Mutating a minibinder against AdhR

The target was AdhR, a bacterial helix-turn-helix transcriptional regulator. The site lay along its helices, on a surface of mixed hydrophobic, polar and charged side chains.

Target sequence: MNTFYRITDIAQRTGLSAHTLRYYERIGLMDVVARKNGHRVYSDDDVRWLEFVLRLRSTGMSIARMLRYAELRRLGETLESVHGRREMLIEHARHVCEEMAALSGHLSVLNDKIERYTDIESRLNHEKDAQNDHPKLNPTRHS

Starting binder sequence: MDRDRDDRDRDREIIEMLEKILEKLEKQLEKAAKKGHSVAADILKKMIKLMKSLIELFKEPGP

Modelled complex:
Amino acid sequence: MNTFYRITDIAQRTGLSAHTLRYYERIGLMDVVARKNGHRVYSDDDVRWLEFVLRLRSTGMSIARMLRYAELRRLGETLESVHGRREMLIEHARHVCEEMAALSGHLSVLNDKIERYTDIESRLNHEKDAQNDHPKLNPTRHS
Amino acid sequence: MDRDRDDRDRDREIIEMLEKILEKLEKQLEKAAKKGHSVAADILKKMIKLMKSLIELFKEPGP
Repeated sequence: MNTFYRITDIAQRTGLSAHTLRYYERIGLMDVVARKNGHRVYSDDDVRWLEFVLRLRSTGMSIARMLRYAELRRLGETLESVHGRREMLIEHARHVCEEMAALSGHLSVLNDKIERYTDIESRLNHEKDAQNDHPKLNPTRHS
Repeated sequence: MDRDRDDRDRDREIIEMLEKILEKLEKQLEKAAKKGHSVAADILKKMIKLMKSLIELFKEPGP
């Protein structure tokens, strides 16, 4: 027994526009979606696939690579398909990790600069306070 | 088959590698937050969210 969803349900669920959903079908990122009474009906499998595609996109996979993944998926549960899809995910993970390591390194350098300027600012404020300091602790002297 | 066991072991190894990177990012976030480096902390939060999304791809490798 299959539940099915209309395009507006999917748009609300995913945050995608109906235009984008039709585009995904047109370019082959989604398989041809079934129709009922002239309206698109998405299955639970369609929704699971779409949500996976959106995760690939959110992690930075290009549309071209996602299309290649989709092509492999259409081969079904074959060695070629399963192996190809796994290799694509492993390569993608490695690439994302490399990008994040580089960004983390740049962020470390930036933080070191911020600390240095904070120290300089503190020194300049102490020099300003020393210049403007007054004998508040000695307002009256009794020698 | 041995191939099926080898694939599960490789998936676990990849997830463990990703979680180690995530832990390093979380420690960097803690340091940035303690030092009041709010811009750096915000960037690290986004990187952590991205890493968590990546880990989920391997736990539920999708249809």

The binder had 63 residues and two helices, and at the outset it could not be placed reliably on the target. Each mutant was made from the running best binder. All structures were modeled, and the effects on binding were estimated from them without experimental testing.

1. Histidine 37 to glutamine, in the binder's loop, was combined with methionine 51 to lysine in helix 2. Neither original residue had assignable contacts. As far as binding the target went, the pair was predicted to be detrimental. The mutant also lacked a dependable placement, leaving no structural explanation.

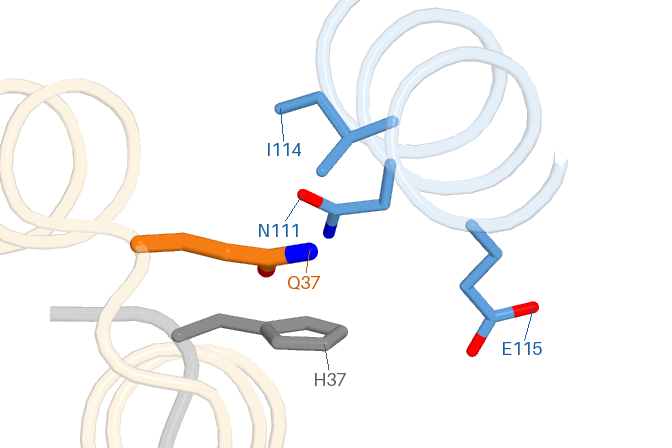
Histidine 37 to glutamine near target Asn111, Ile114 and Glu115, with the old side chain gray, the new one orange and target residues blue. Only one of the repeated predictions is pictured each time, with dashes for its possible hydrogen bonds; the text follows the consensus of the predictions, so the two can differ.

2. Alanine 40 to lysine and leucine 54 to lysine replaced nonpolar helix 2 residues whose partners were unknown. With these mutations, computed binding came out weaker than for the running best. No clear binding mode emerged, although the added charge may have interrupted a hydrophobic face.

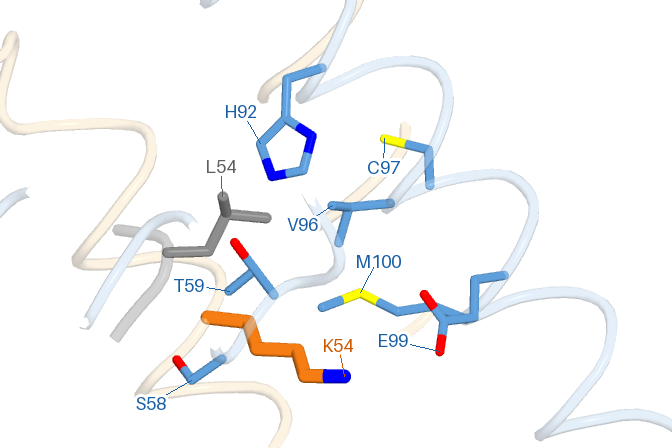
Leucine 54 to lysine near target Thr59, His92, Val96 and Met100.

3. Phenylalanine 58 to isoleucine and proline 61 to arginine altered the binder's C-terminal end, where contacts were undefined. Predicted affinity following these mutations turned out lower. The complex remained too uncertain to show why.

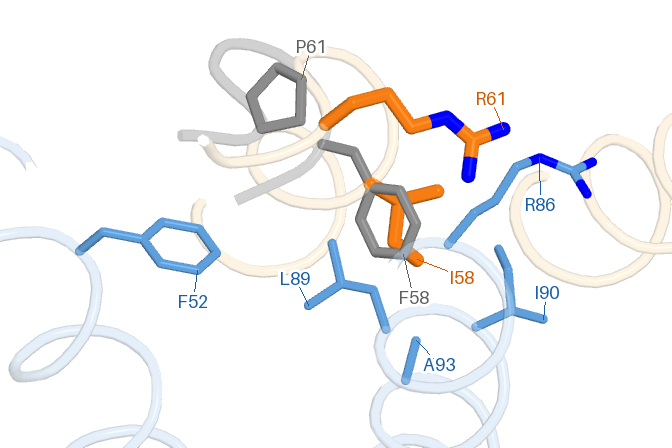
Phenylalanine 58 to isoleucine and proline 61 to arginine, with target Phe52, Arg86, Leu89, Ile90 and Ala93.

4. Leucine 44 to isoleucine moved a side-chain branch in helix 2, at a position without established contacts. Versus the running best, this variant was predicted to be about an equally good binder. Its placement stayed unresolved, and the starting design was retained.

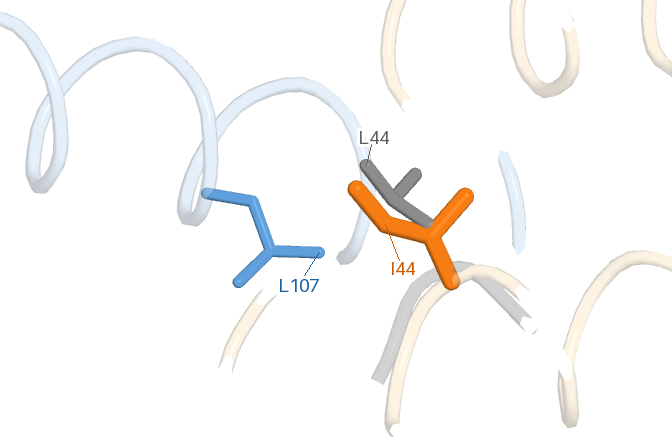
Leucine 44 to isoleucine beside target Leu107.

5. Leucine 50 to glycine in helix 2 came with proline 61 to leucine in the tail, neither position having known partners. The substitutions reduced modeled affinity for the target. Contacts again could not be assigned, though glycine may have destabilized the helix and removed packing surface.

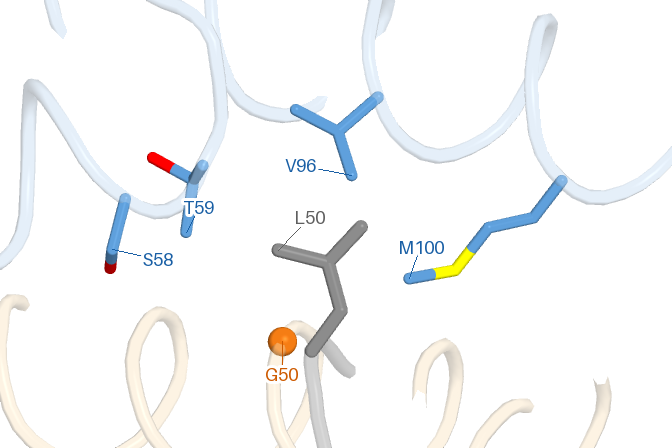
Leucine 50 to glycine near target Ser58, Thr59, Val96 and Met100.

6. Serine 53 to asparagine and leucine 57 to isoleucine changed successive turns of helix 2, where contacts were likewise undefined. After these mutations, the binder was expected to bind tighter, and it became the running best. It now had a credible placement: binder Asn53 hydrogen-bonded to target Ser58, and Ile57 rested against target Phe52, Arg55, Leu56 and Leu89. A polar contact beside a hydrophobic anchor may have fixed the helix in position, but neither mutation was tested alone.

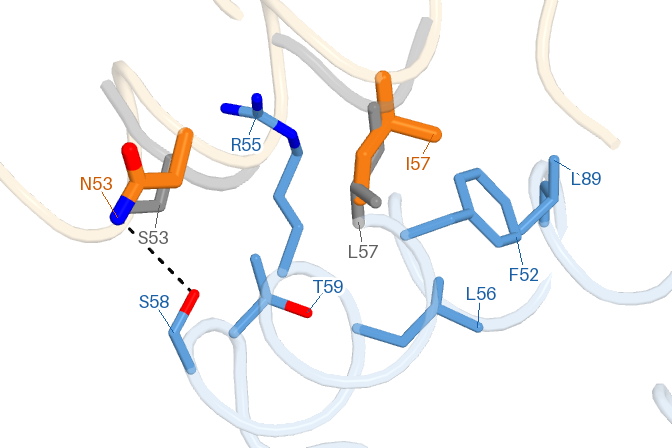
Serine 53 to asparagine and leucine 57 to isoleucine, with target Phe52, Arg55, Leu56, Ser58 and Leu89.

7. Arginine 10 to asparagine and glutamine 28 to leucine were made in helix 1. The arginine had formed a salt bridge with target Glu87 and touched Ile90, while the glutamine had hydrogen-bonded to the backbone and side chain of target Ser104. For target binding, the pair was computed to be detrimental. The defined placement was lost, plausibly because those polar contacts had aligned the helix.

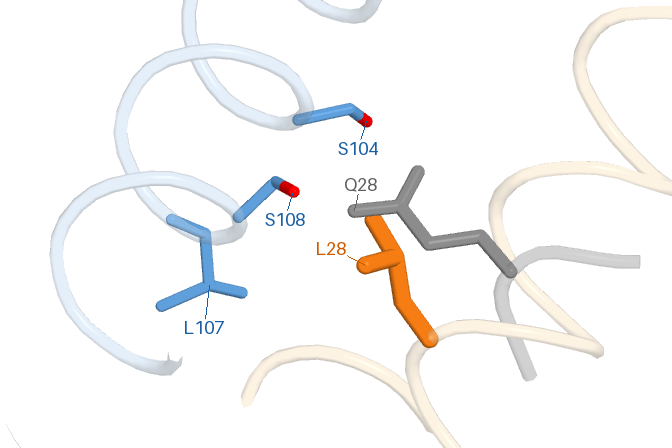
Glutamine 28 to leucine near target Ser104, Leu107 and Ser108.

8. Leucine 25 to threonine in helix 1 accompanied methionine 51 to phenylalanine. The leucine had only grazed target Met100 and Ser104, whereas the methionine had packed against Met100. With both mutations, modeled binding came out weaker than for the running best. Docking became uncertain, perhaps because a rigid ring fitted less well than flexible methionine, or because threonine weakened the helix.

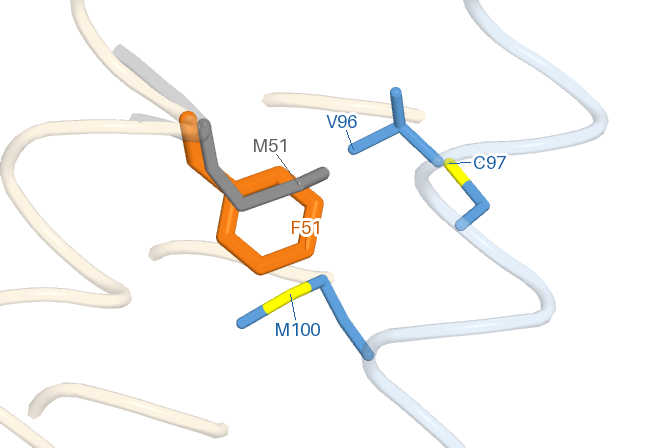
Methionine 51 to phenylalanine near target Val96, Cys97 and Met100.

9. Arginine 10 to methionine was paired with leucine 54 to tyrosine. The arginine had engaged target Glu87 and Ile90, and the leucine had sat against target Thr59, Ala93 and Val96. Predicted affinity turned out far lower. No reliable complex remained, and either the missing salt bridge or crowding by the ring could have contributed.

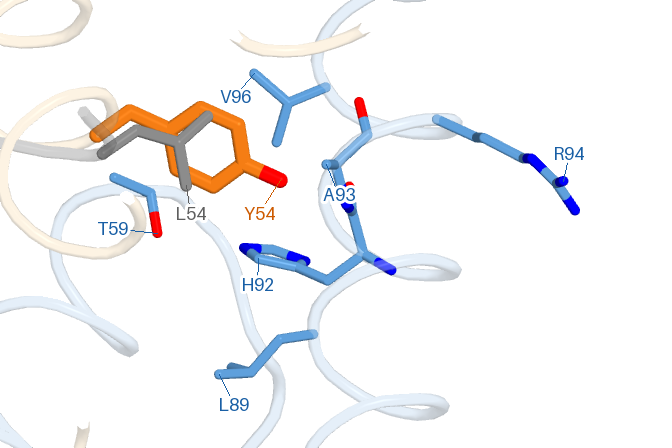
Leucine 54 to tyrosine near target Thr59, His92, Ala93 and Val96.

10. Histidine 37 to phenylalanine came with glutamate 56 to isoleucine in helix 2. The histidine had brushed target Asn111 and Glu115, and the glutamate had lain against target Arg55. Versus the running best, this variant was predicted to be the stronger binder, and both mutations were kept. Binder Phe37 packed against target Asn111 and Ile114, while Ile56 maintained the contact with target Arg55, to which binder Asn53 gained a hydrogen bond. Fuller nonpolar packing at either position may have helped.

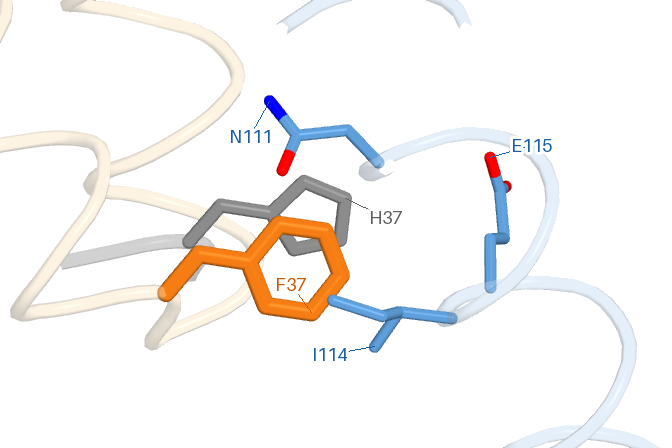
Histidine 37 to phenylalanine near target Asn111, Ile114 and Glu115.

11. Leucine 54 to glutamine changed only the residue facing target Thr59, Ala93 and Val96. The substitution reduced predicted affinity for the target. The glutamine hydrogen-bonded to target Thr59 and His92 and still touched Ala93 and Val96, and binder Ile57 gained contact with target Thr59. The new bonds apparently did not repay the cost of burying an amide in place of leucine.

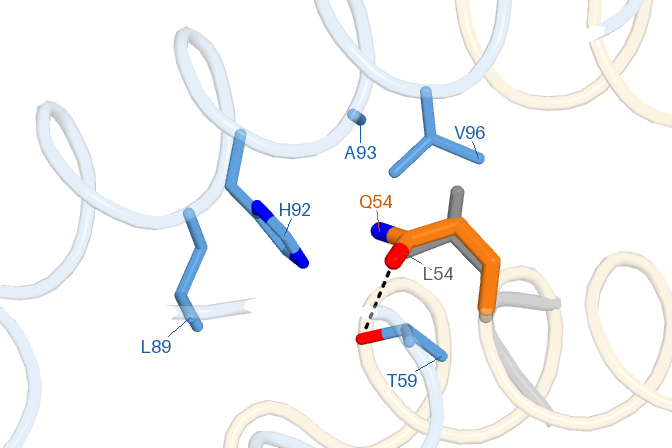
Leucine 54 to glutamine among target Thr59, His92, Ala93 and Val96.

12. Alanine 40 to lysine was combined with leucine 50 to glutamate. The alanine had lightly touched target Leu107 and Asn111, and the leucine had covered target Thr59 and Met100. After these mutations, the binder was expected to bind much more loosely. Lys40 hydrogen-bonded to target Asn111 and Glu50 kept the leucine's neighbors, but binder Met17 lost contact with target Cys97, and binder Gln28 lost its bonds to target Ser104. A charge in the hydrophobic patch may have shifted the interface, although the lysine could also have contributed.

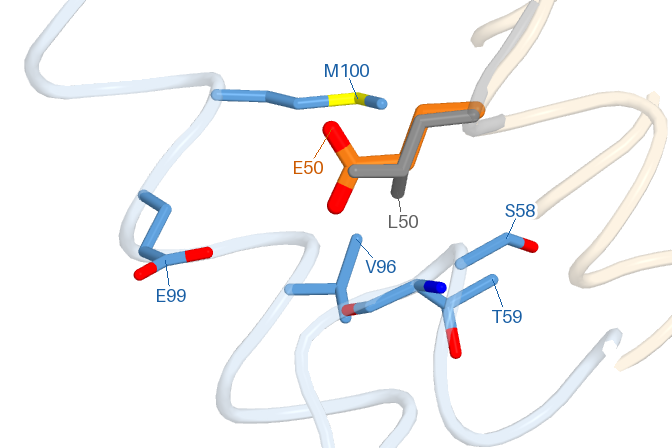
Leucine 50 to glutamate near target Thr59, Val96, Glu99 and Met100.

13. Phenylalanine 37 to tyrosine and leucine 54 to phenylalanine were made together. The old ring had met target Asn111 and Ile114, and the leucine target Thr59, Ala93 and Val96. As far as binding went, the pair was predicted to be strongly detrimental. The mutant could not be placed with confidence. Together with mutant 9, this suggested too little room for a ring at binder position 54, though neither mutant isolated it.

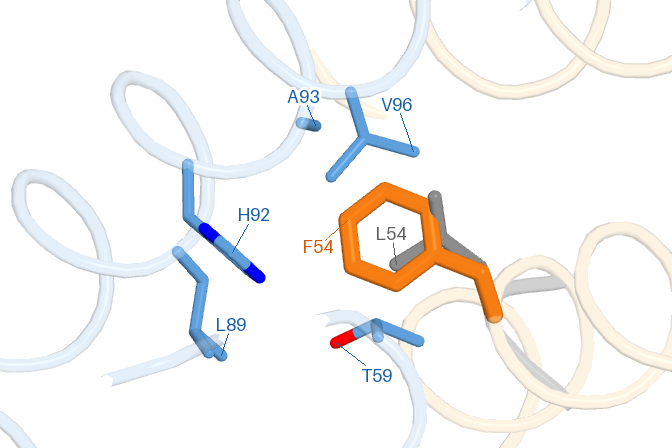
Leucine 54 to phenylalanine near target Thr59, Leu89, Ala93 and Val96.

14. Leucine 50 to isoleucine reshaped the side chain lying against target Thr59 and Met100. With this mutation, computed binding came out stronger than for the running best, and it was carried forward. The partners were unchanged, so contacts alone did not explain the gain. Isoleucine may have fitted more closely while keeping the hydrophobic bulk that glycine and glutamate lacked.

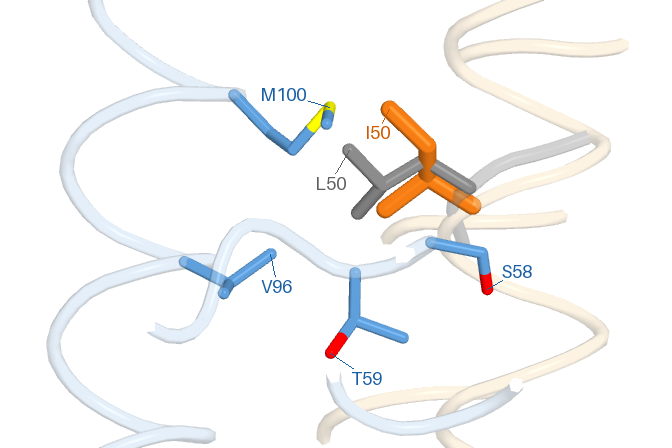
Leucine 50 to isoleucine near target Ser58, Thr59, Val96 and Met100.

15. Leucine 44 to methionine accompanied isoleucine 57 to tryptophan. The leucine had contacted target Leu107, and the isoleucine target Phe52, Arg55, Leu56 and Leu89. Modeled affinity following these mutations turned out much lower. The binding mode dissolved into uncertainty, possibly because tryptophan overfilled a space suited to isoleucine, though an effect of methionine was not excluded.

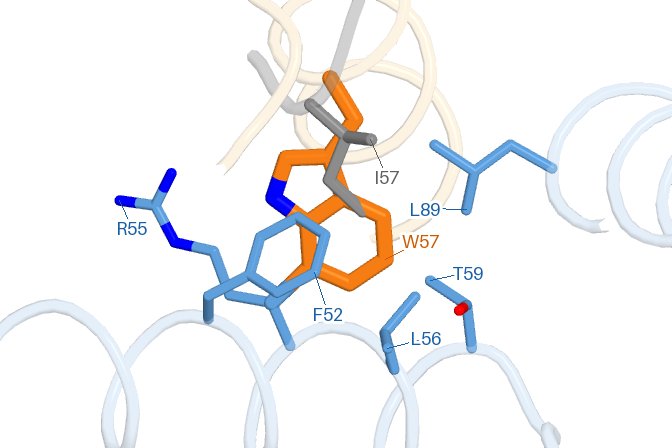
Isoleucine 57 to tryptophan among target Phe52, Arg55, Leu56 and Leu89.

16. Glutamine 28 to leucine was paired with asparagine 53 to glutamate. The glutamine had hydrogen-bonded to target Ser104, and the asparagine had bonded to target Ser58 while touching Arg55. Versus the running best, this variant was expected to be the weaker binder. Leu28 scarcely reached target Ser104, and Glu53 traded the bond to target Ser58 for a salt bridge with Arg55. That charge pair seemingly did not offset the lost hydrogen bonds.

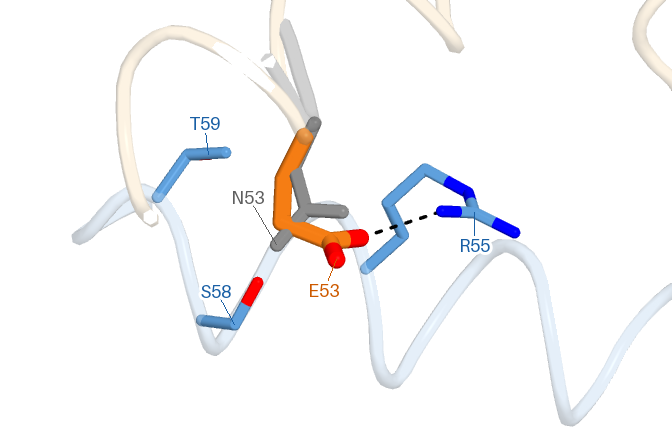
Asparagine 53 to glutamate near target Arg55, Ser58 and Thr59.

17. Aspartate 11 to valine and leucine 18 to alanine altered helix 1. The aspartate had formed a salt bridge with target Arg86, and the leucine had skimmed target Ala93 and Cys97. The substitutions enhanced predicted affinity for the target and were kept. Val11 packed against target Ile90, and Ala18 just reached target Cys97. Binder Arg10 and Ile14 gained packing against target Ile90 and Arg94, respectively, although binder Asp7 lost a backbone hydrogen bond with target Arg86 and approached the like-charged target Glu87. Closer nonpolar packing, from either mutation or both, probably outweighed these costs and the lost salt bridge.

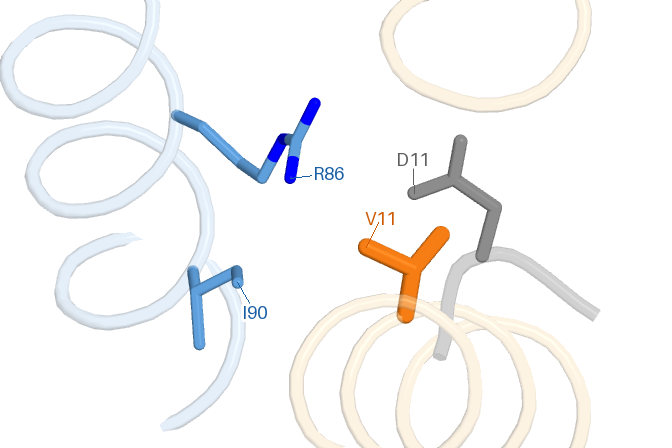
Aspartate 11 to valine near target Arg86 and Ile90.

Mutant 17 was the best design overall, with a confidently modeled interface and far better predicted binding than the start. It carried Val11, Ala18, Phe37, Ile50, Asn53, Ile56 and Ile57.

Final binder sequence: MDRDRDDRDRVREIIEMAEKILEKLEKQLEKAAKKGFSVAADILKKMIKIMKNLIIIFKEPGP

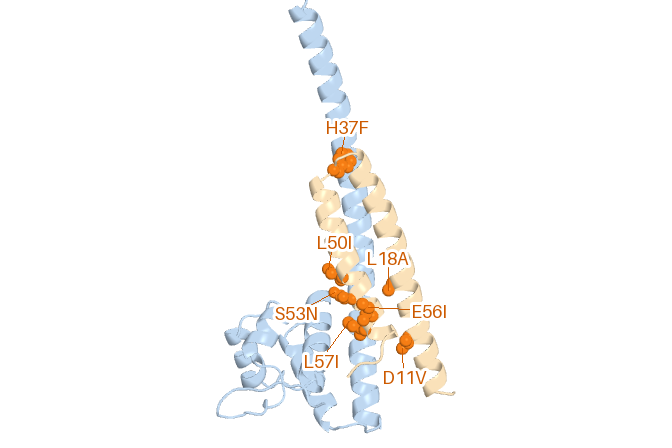
The final complex, with the target pale blue, the binder pale orange and side chains that differ from the start as orange spheres.

The predictions favored a hydrophobic helix 2 face with medium-sized aliphatic side chains: isoleucine at binder position 50 against target Thr59 and Met100, leucine at 54 against target Thr59, Ala93 and Val96, and isoleucine at 57 against target Arg55, Leu56 and Leu89. Binder Ile43, Leu44, Met47, Met51, Ile56 and Phe58 extended this face, supported by Val11, Ile14, Met17 and Ile21 on helix 1 and Phe37 in the loop. Around it, the favored designs kept amides at binder positions 28 and 53 for target Ser104 and Ser58, and arginine at 10 for target Glu87.

The predictions disfavored mutants with charge or glycine at binder position 50, polar residues at 54, aromatic rings at 51, 54 or 57, or loss of those surrounding polar contacts. New hydrogen bonds or salt bridges did not by themselves ensure better predicted binding. Of these preferences, only isoleucine over leucine at 50 and leucine over glutamine at 54 rested on single mutations; the others were inferred from pairs.